Side-chain changes in a nanobody designed against FlgN

The target was the bacterial protein FlgN.

Target sequence: MEQFFVGFETLAKLYGSLAEANMFFYRNHEDVDNFRNLIEQRAMVIEDTEVIFSELKSKFFDKFGEENITHANLIDFIYAVVEKIPETADYAKQVTDSLRELVETNKLVEKKVGSFQEKLKTEVGKVRQTSKSLTGYRQLETYGSCFINKIK

Starting nanobody, numbered sequentially along the chain: QVQLVETGGGLVQAGGSLRLSCVASGGNFIRIDMGWFRQAPGKERDFVAGIRFGGGRTYYQDSVKGRFTISRDNAKNTVYLQMNSLKPEDTAVYYCKAEVIIRGDKVTSRDVWGRGTLVTVSS

Modelled complex:
């Protein structure tokens, strides 16, 4: 089924692109614009991966009729697709590899954000502004990490 | 629909410089990478330089490394190719290419090409 191959490839591209953006933020000068850009990209990737995931679940149900798949997390869904369509295994690996890289690079960004928060606190004397930005980041991180934590 | 428009081509003396621009517009999309290809008269289209939009990593054909610099301005949706120390063998039509993710009710990957801009380097 071509839609599962294309869907997995697109997921891997989106996750990979976000992992690269994490590393760009981690390696470069901290400023509010770089952090804002990262948060905006994270939001777009989460939205788009949810659209793809929903579409693939619908097509999997249409083809195989398994109702319990509608509640599966992404990783369980990917393994269910590979079980039914073994030819998707290499594409599924691309998705899981990109997710691992995303999780690893998220940890680096979290570390950098803590340091950035301290610099902003010193300059503007207000933790509140920095905390708003970090809260938005934390929500995106937690959402993505939920998918990864279910691999075990 | 995503469109790419190149500008900045023209006639220049050997040893001179030009800066090409590529503006991406139209629709709701995420850029994965963008780059430049060129086609000299009687030759096939060759890769010149590329940039990944996630991390900004750059790639160059060996023959232009050190002379050409690719860069981006995300706020303007623009990619630049700064071409220095130009040689007559750099004469070609330069094409911008982007791999994008089209966003919306359906999310799909596509390659998009510009129409090209002519660069002529006289000896």
């Amino acid at each position: 089924m071509e839609q599962f191959f294309v869907g997995f490839e697109t997921l891997a591209k989106l996750y990979g692109s976000l992992a690269e953006a994490n590393m760009f933020f981690y390696r470069n000068h901290e400023d509010v614009d770089n952090f804002r850009n990262l948060i905006e990209q994270r939001a777009m990737v989460i939205e788009d991966t949810e659209v793809i995931f929903s579409e693939l679940k619908s097509k999997f149900f249409d083809k195989f009729g398994e109702e319990n798949i509608t509640h599966a997390n992404l990783i369980d869904f990917i393994y269910a697709v590979v079980e039914k369509i073994p030819e998707t295994a290499d594409y599924a690996k691309q998705v899981t590899d990109s997710l691992r890289e995303l999780v690893e690079t998220n940890k680096l960004v979290e570390k950098k954000v803590g340091s950035f928060q301290e610099k902003l606190k010193t300059e503007v004397g207000k933790v509140r502004q920095t905390s708003k930005s970090l809260t938005g980041y934390r929500q995106l991180e937690t959402y993505g990490s939920c998918f990864i934590n279910k691999i075990k | 629909q995503v469109q790419l428009v190149e500008t900045g081509g023209g006639l220049v003396q050997a040893g001179g410089s030009l800066r090409l621009s590529c503006v991406a517009s139209g629709g709701n999309f995420i850029r994965i990478d963008m780059g430049w290809f060129r086609q000299a008269p009687g030759k096939e289209r060759d890769f010149v330089a590329g940039i990944r939009f996630g991390g900004g990593r750059t790639y160059y054909q060996d023959s232009v490394k050190g002379r050409f610099t690719i860069s981006r301005d995300n706020a303007k949706n623009t990619v630049y190719l700064q071409m220095n120390s130009l040689k007559p063998e750099d004469t070609a039509v330069y094409y911008c290419k982007a791999e994008v993710i089209i966003r919306g009710d359906k999310v799909t990957s596509r390659d998009v090409w510009g129409r090209g801009t002519l660069v002529t380097v006289s000896s």

All structures and binding effects described here were predicted by computation, and none was measured.

The first candidate changed nanobody isoleucine 30 to arginine, glycine 55 to lysine, arginine 103 to asparagine and aspartate 105 to tyrosine. The predicted result was a setback. In the starting design, Ile30 and Arg103 lay against target Met44, and Arg103 formed salt bridges with target Glu47 and Asp48. Removing those charge pairs may have contributed, but the variant could not be placed reliably.

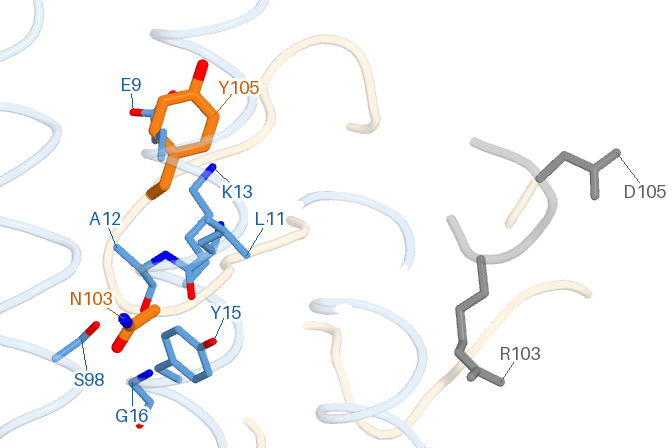
Aspartate 105 to tyrosine and arginine 103 to asparagine, overlaid on the starting pose, with old side chains gray, new ones orange and target residues, including Glu9, Lys13 and Tyr15, blue. Each close-up shows one of several predicted models, with close polar atoms joined by dashes; only those that persist from model to model count as bonds in the text.

The next candidate changed arginine 52 to lysine, glycine 55 to alanine, lysine 106 to arginine and valine 107 to isoleucine. In this variant, the modelled interaction was greatly weakened. Arg52 had paired with target Glu20, and Val107 had rested on target Asp48, Val51 and Ile52. No dependable pose emerged despite the conserved charges, suggesting that side-chain shape mattered. The starting design remained the current lead.

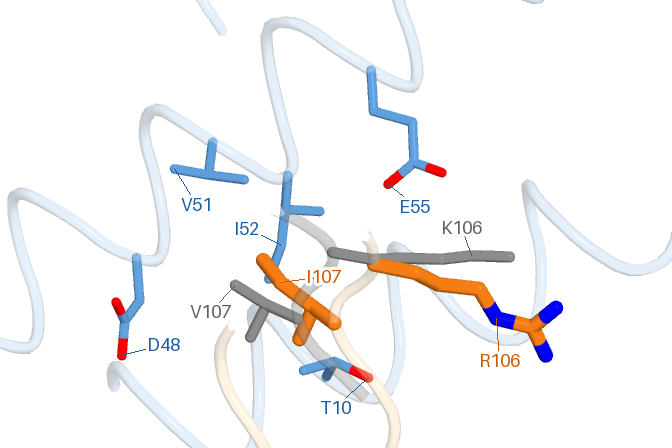
Valine 107 to isoleucine and lysine 106 to arginine, overlaid on the starting pose, with target Asp48, Val51, Ile52 and Glu55.

Once glycine 54 was changed to phenylalanine, aspartate 105 to arginine, valine 107 to tyrosine and threonine 108 to tyrosine, the predicted interaction was strengthened. Where Gly54 had only grazed the surface, Phe54 packed against target Ser17, Gln41 and Val45. Tyr107 kept the valine's contacts and added a hydrogen bond to target Asp48. Tyr108 brushed target Val6 and Thr10, while Arg105 made no lasting contact.

The pose also shifted: Ile30 moved from target Met44 to Leu14 and Asp48, and Arg103 lost its contacts with target Met44 and Glu47. The aromatic rings plausibly covered more of the helical surface, although no single change could be credited. All four were carried into the current lead.

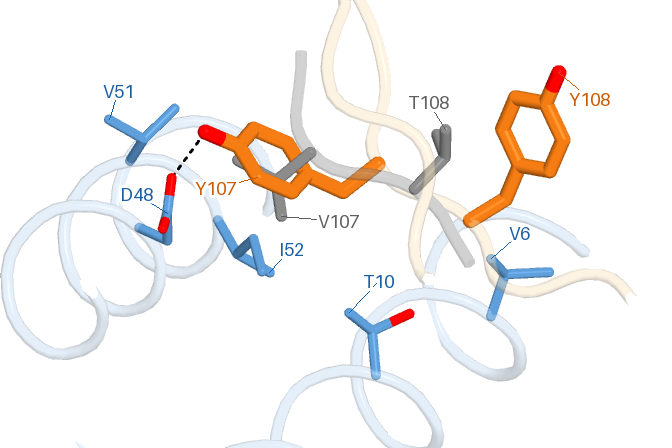
Valine 107 to tyrosine and threonine 108 to tyrosine, with target Val6, Thr10, Asp48, Val51 and Ile52.

The candidate changing isoleucine 32 to leucine was expected to bind more strongly than the current lead. Ile32 had scarcely reached target Ser17, whereas Leu32 packed against target Lys13. Branching farther from the backbone may have let leucine meet the hydrocarbon portion of that lysine. Leu32 was retained.

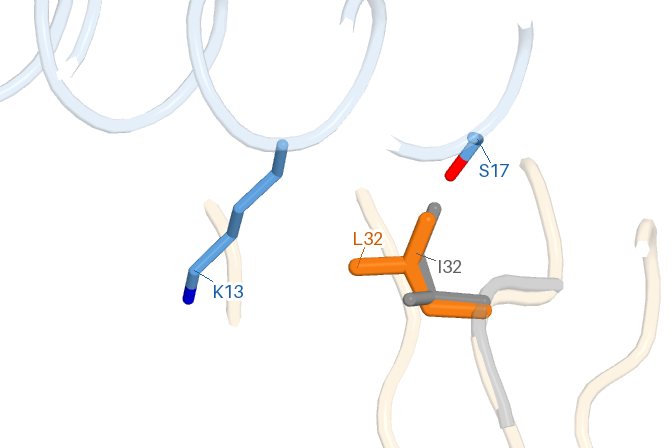
Isoleucine 32 to leucine, with target Lys13 and Ser17.

For tyrosine 108 to aspartate, the prediction was a large setback. The tyrosine had made only light contact with target Val6 and Thr10, yet the variant had no credible pose. A short, charged side chain may have been poorly suited to the nonpolar surface of Val6.

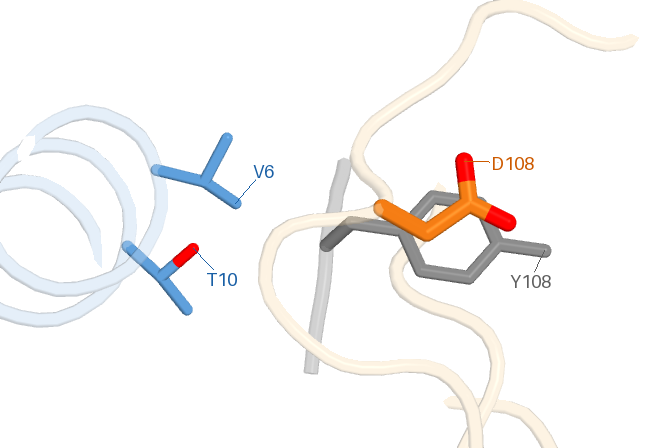
Tyrosine 108 to aspartate, overlaid on the earlier pose, with target Val6 and Thr10.

In the tyrosine 107 to aspartate variant, the computed interaction was much weaker. Tyr107 had hydrogen-bonded to target Asp48 and covered target Val51 and Ile52. New contacts could not be assigned, but aspartate would probably have given up that packing and brought a negative charge close to Asp48.

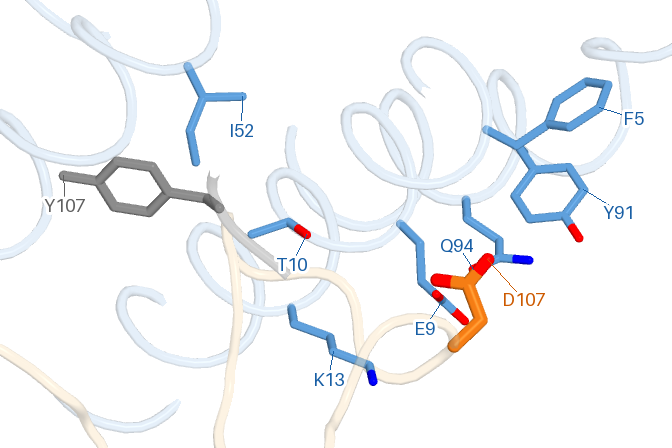
Tyrosine 107 to aspartate, overlaid on the earlier pose, with target residues including Thr10, Lys13 and Ile52.

Once phenylalanine 54 was changed to isoleucine, the predicted interaction was severely undermined. The ring had spanned target Ser17, Gln41 and Val45, and without it the nanobody's placement was uncertain. Hydrophobicity alone appeared insufficient, perhaps because isoleucine lacked the reach and flat face of phenylalanine.

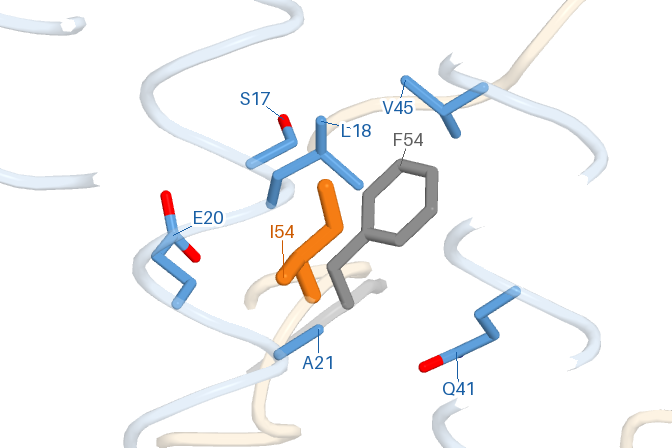
Phenylalanine 54 to isoleucine, overlaid on the earlier pose, with target Ser17, Ala21, Gln41 and Val45.

The phenylalanine 53 to histidine candidate was expected to bind far more weakly than the current lead. Phe53 had only skimmed target Gln41, and the variant gave no reliable pose, so the contacts did not explain the loss. One possibility was that Phe53 supported the loop carrying Arg52 and Phe54.

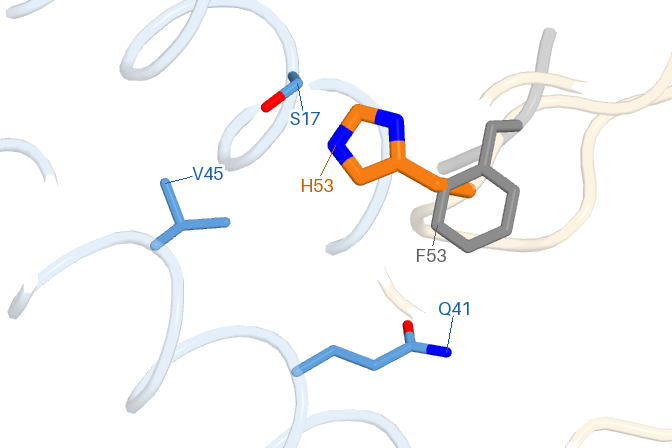
Phenylalanine 53 to histidine, with target Ser17, Gln41 and Val45.

Another candidate changed leucine 32 to phenylalanine, arginine 52 to glutamate, phenylalanine 54 to serine and isoleucine 101 to leucine. The computed outcome was a major setback. No trustworthy complex was obtained. Glutamate could have repelled target Glu20, and serine removed the ring at position 54. Packing of Leu32 on target Lys13, and of Ile101 on target Thr10 and Leu14, may also have suffered, but these effects could not be separated.

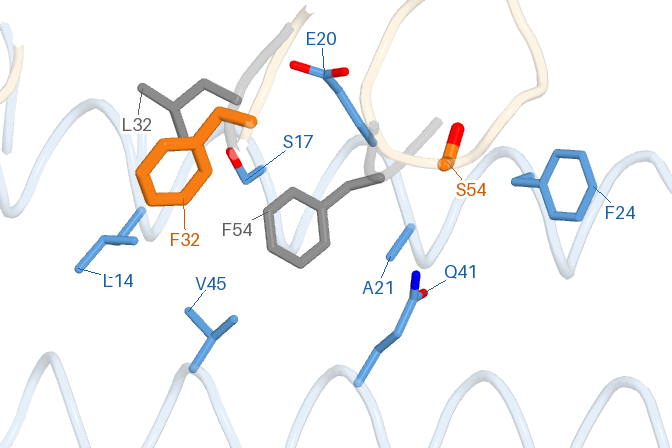
Phenylalanine 54 to serine and leucine 32 to phenylalanine, overlaid on the earlier pose, with target Leu14, Ser17, Gln41 and Val45.

In the tyrosine 108 to glutamine variant, predicted binding was greatly weakened. Gln108 nevertheless packed against target Val6, which tyrosine had merely brushed. Arg52 also gained packing on target Glu20, and Tyr107 gained a backbone hydrogen bond to target Thr10. These added contacts did not account for the outcome.

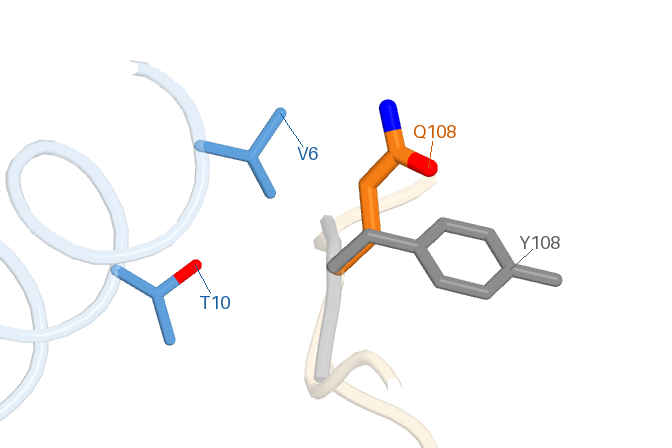
Tyrosine 108 to glutamine, with target Val6 and Thr10.

Changing arginine 103 to leucine sharply undermined the modelled interaction. Arg103 had both lain against target Asp48 and formed a salt bridge with it. The variant could not be positioned with confidence, plausibly because leucine offered no charged partner for that carboxylate.

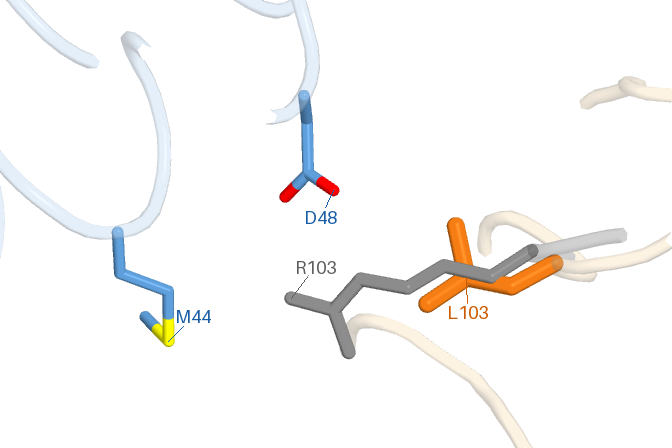
Arginine 103 to leucine, overlaid on the earlier pose, with target Met44 and Asp48.

A candidate changing isoleucine 30 to serine, leucine 32 to isoleucine, phenylalanine 54 to histidine and tyrosine 107 to phenylalanine was expected to bind much more weakly than the current lead. Its pose was unresolved. It shortened the side chain that had touched target Leu14 and Asp48, reversed the favorable change at position 32, made the ring at 54 more polar and removed the hydroxyl at 107, the likely hydrogen-bond donor to Asp48. Any of these could have contributed.

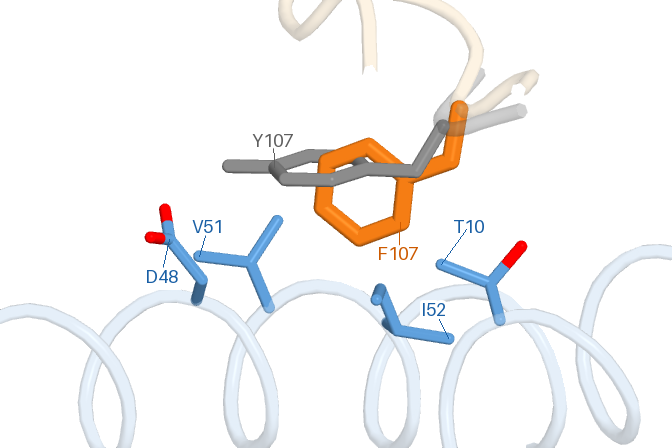
Tyrosine 107 to phenylalanine, overlaid on the earlier pose, with target Thr10, Asp48, Val51 and Ile52.

Tyrosine 108 to arginine amounted to a predicted setback. In place of tyrosine's light contacts, Arg108 packed against target Val6 and formed a salt bridge with target Glu2, while Tyr107 gained a backbone hydrogen bond to target Thr10. The charge pair may have made the loss smaller than with aspartate or glutamine, but the contacts left the preference for tyrosine unexplained.

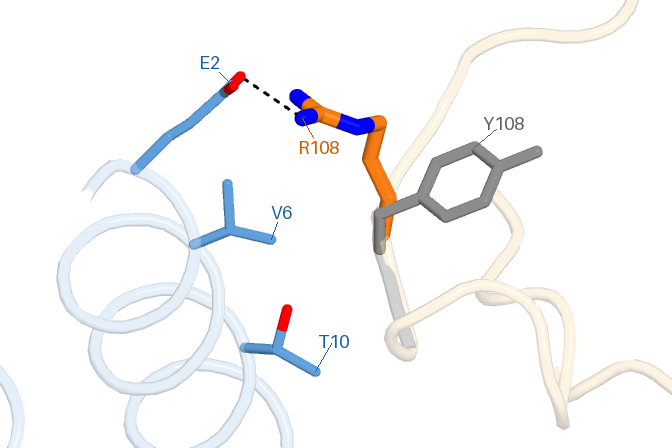
Tyrosine 108 to arginine, with target Glu2, Val6 and Thr10.

In the arginine 31 to isoleucine variant, the computed interaction was strengthened. Neither residue touched the target consistently, so direct contacts offered no explanation. An indirect effect on the loop bearing Ile30 and Leu32 was possible. Ile31 became part of the current lead.

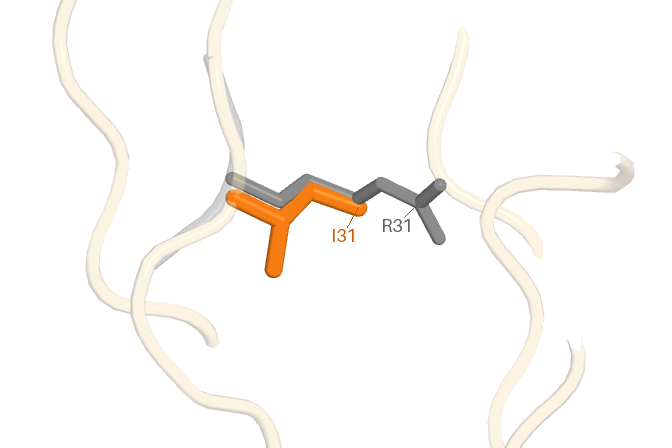
Arginine 31 to isoleucine, with no target residue close enough to be drawn.

Once leucine 32 was changed to threonine, arginine 52 to phenylalanine, arginine 103 to tyrosine and arginine 105 to histidine, the predicted interaction was heavily undermined. No convincing pose remained. Loss of the salt bridges from Arg52 to target Glu20 and from Arg103 to target Asp48 was a likely cause. However, Leu32's packing on target Lys13 and Arg105's glancing contact with target Glu55 may also have been disturbed.

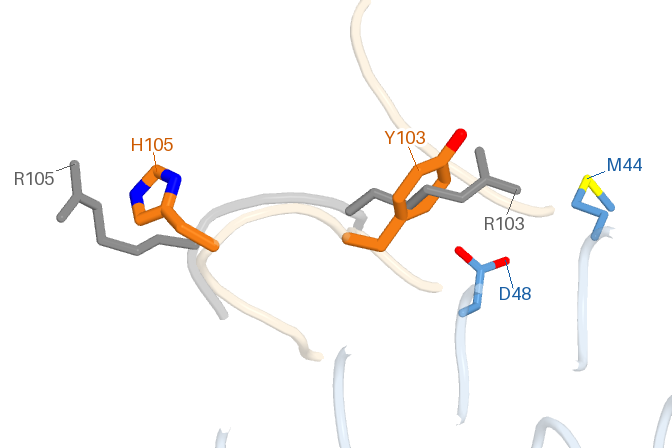
Arginine 103 to tyrosine and arginine 105 to histidine, overlaid on the earlier pose, with target Met44 and Asp48.

The best design overall carried Ile31, Leu32, Phe54, Arg105, Tyr107 and Tyr108. It was predicted to bind far better than the starting nanobody, and its interface was modelled with confidence.

Final nanobody: QVQLVETGGGLVQAGGSLRLSCVASGGNFIILDMGWFRQAPGKERDFVAGIRFFGGRTYYQDSVKGRFTISRDNAKNTVYLQMNSLKPEDTAVYYCKAEVIIRGRKYYSRDVWGRGTLVTVSS

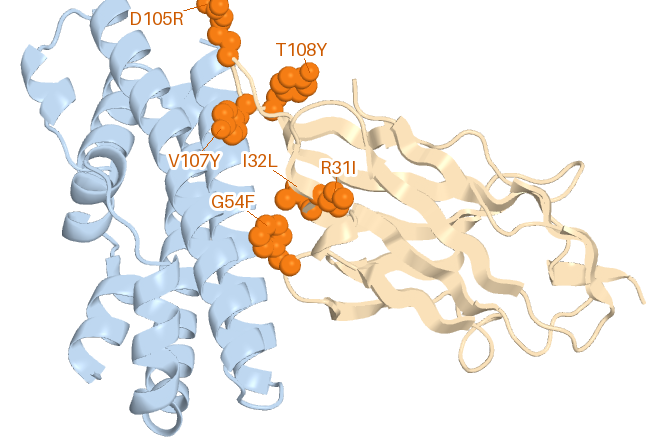
The final complex, with FlgN pale blue, the nanobody pale orange and side chains that differ from the start as orange spheres.

Taken together, the predictions favored aromatic and aliphatic packing on the FlgN helices, supported by complementary charges. Nanobody Phe54 covered target Ser17, Ala21, Gln41 and Val45, while Tyr107 lay on target Val51 and Ile52 and hydrogen-bonded to Asp48. Among the aliphatic residues, Leu32 met target Lys13, Ile30 met target Asp48, and Ile101 met target Thr10 and Leu14. Arg52 paired with target Glu20, and Arg103 paired with target Asp48 while resting on Met44. Nanobody Glu99 and Ser109, neither of which was varied, engaged target Lys13 through a salt bridge and a hydrogen bond, respectively.

The predictions also favored Ile31, Phe53 and Tyr108 in the nanobody, although these made little or no direct contact. They disfavored aspartate at 107, aspartate, glutamine or arginine at 108, histidine at 53, isoleucine at 54, leucine at 103, and every combination that replaced Arg52. Extra contacts alone did not ensure stronger predicted binding.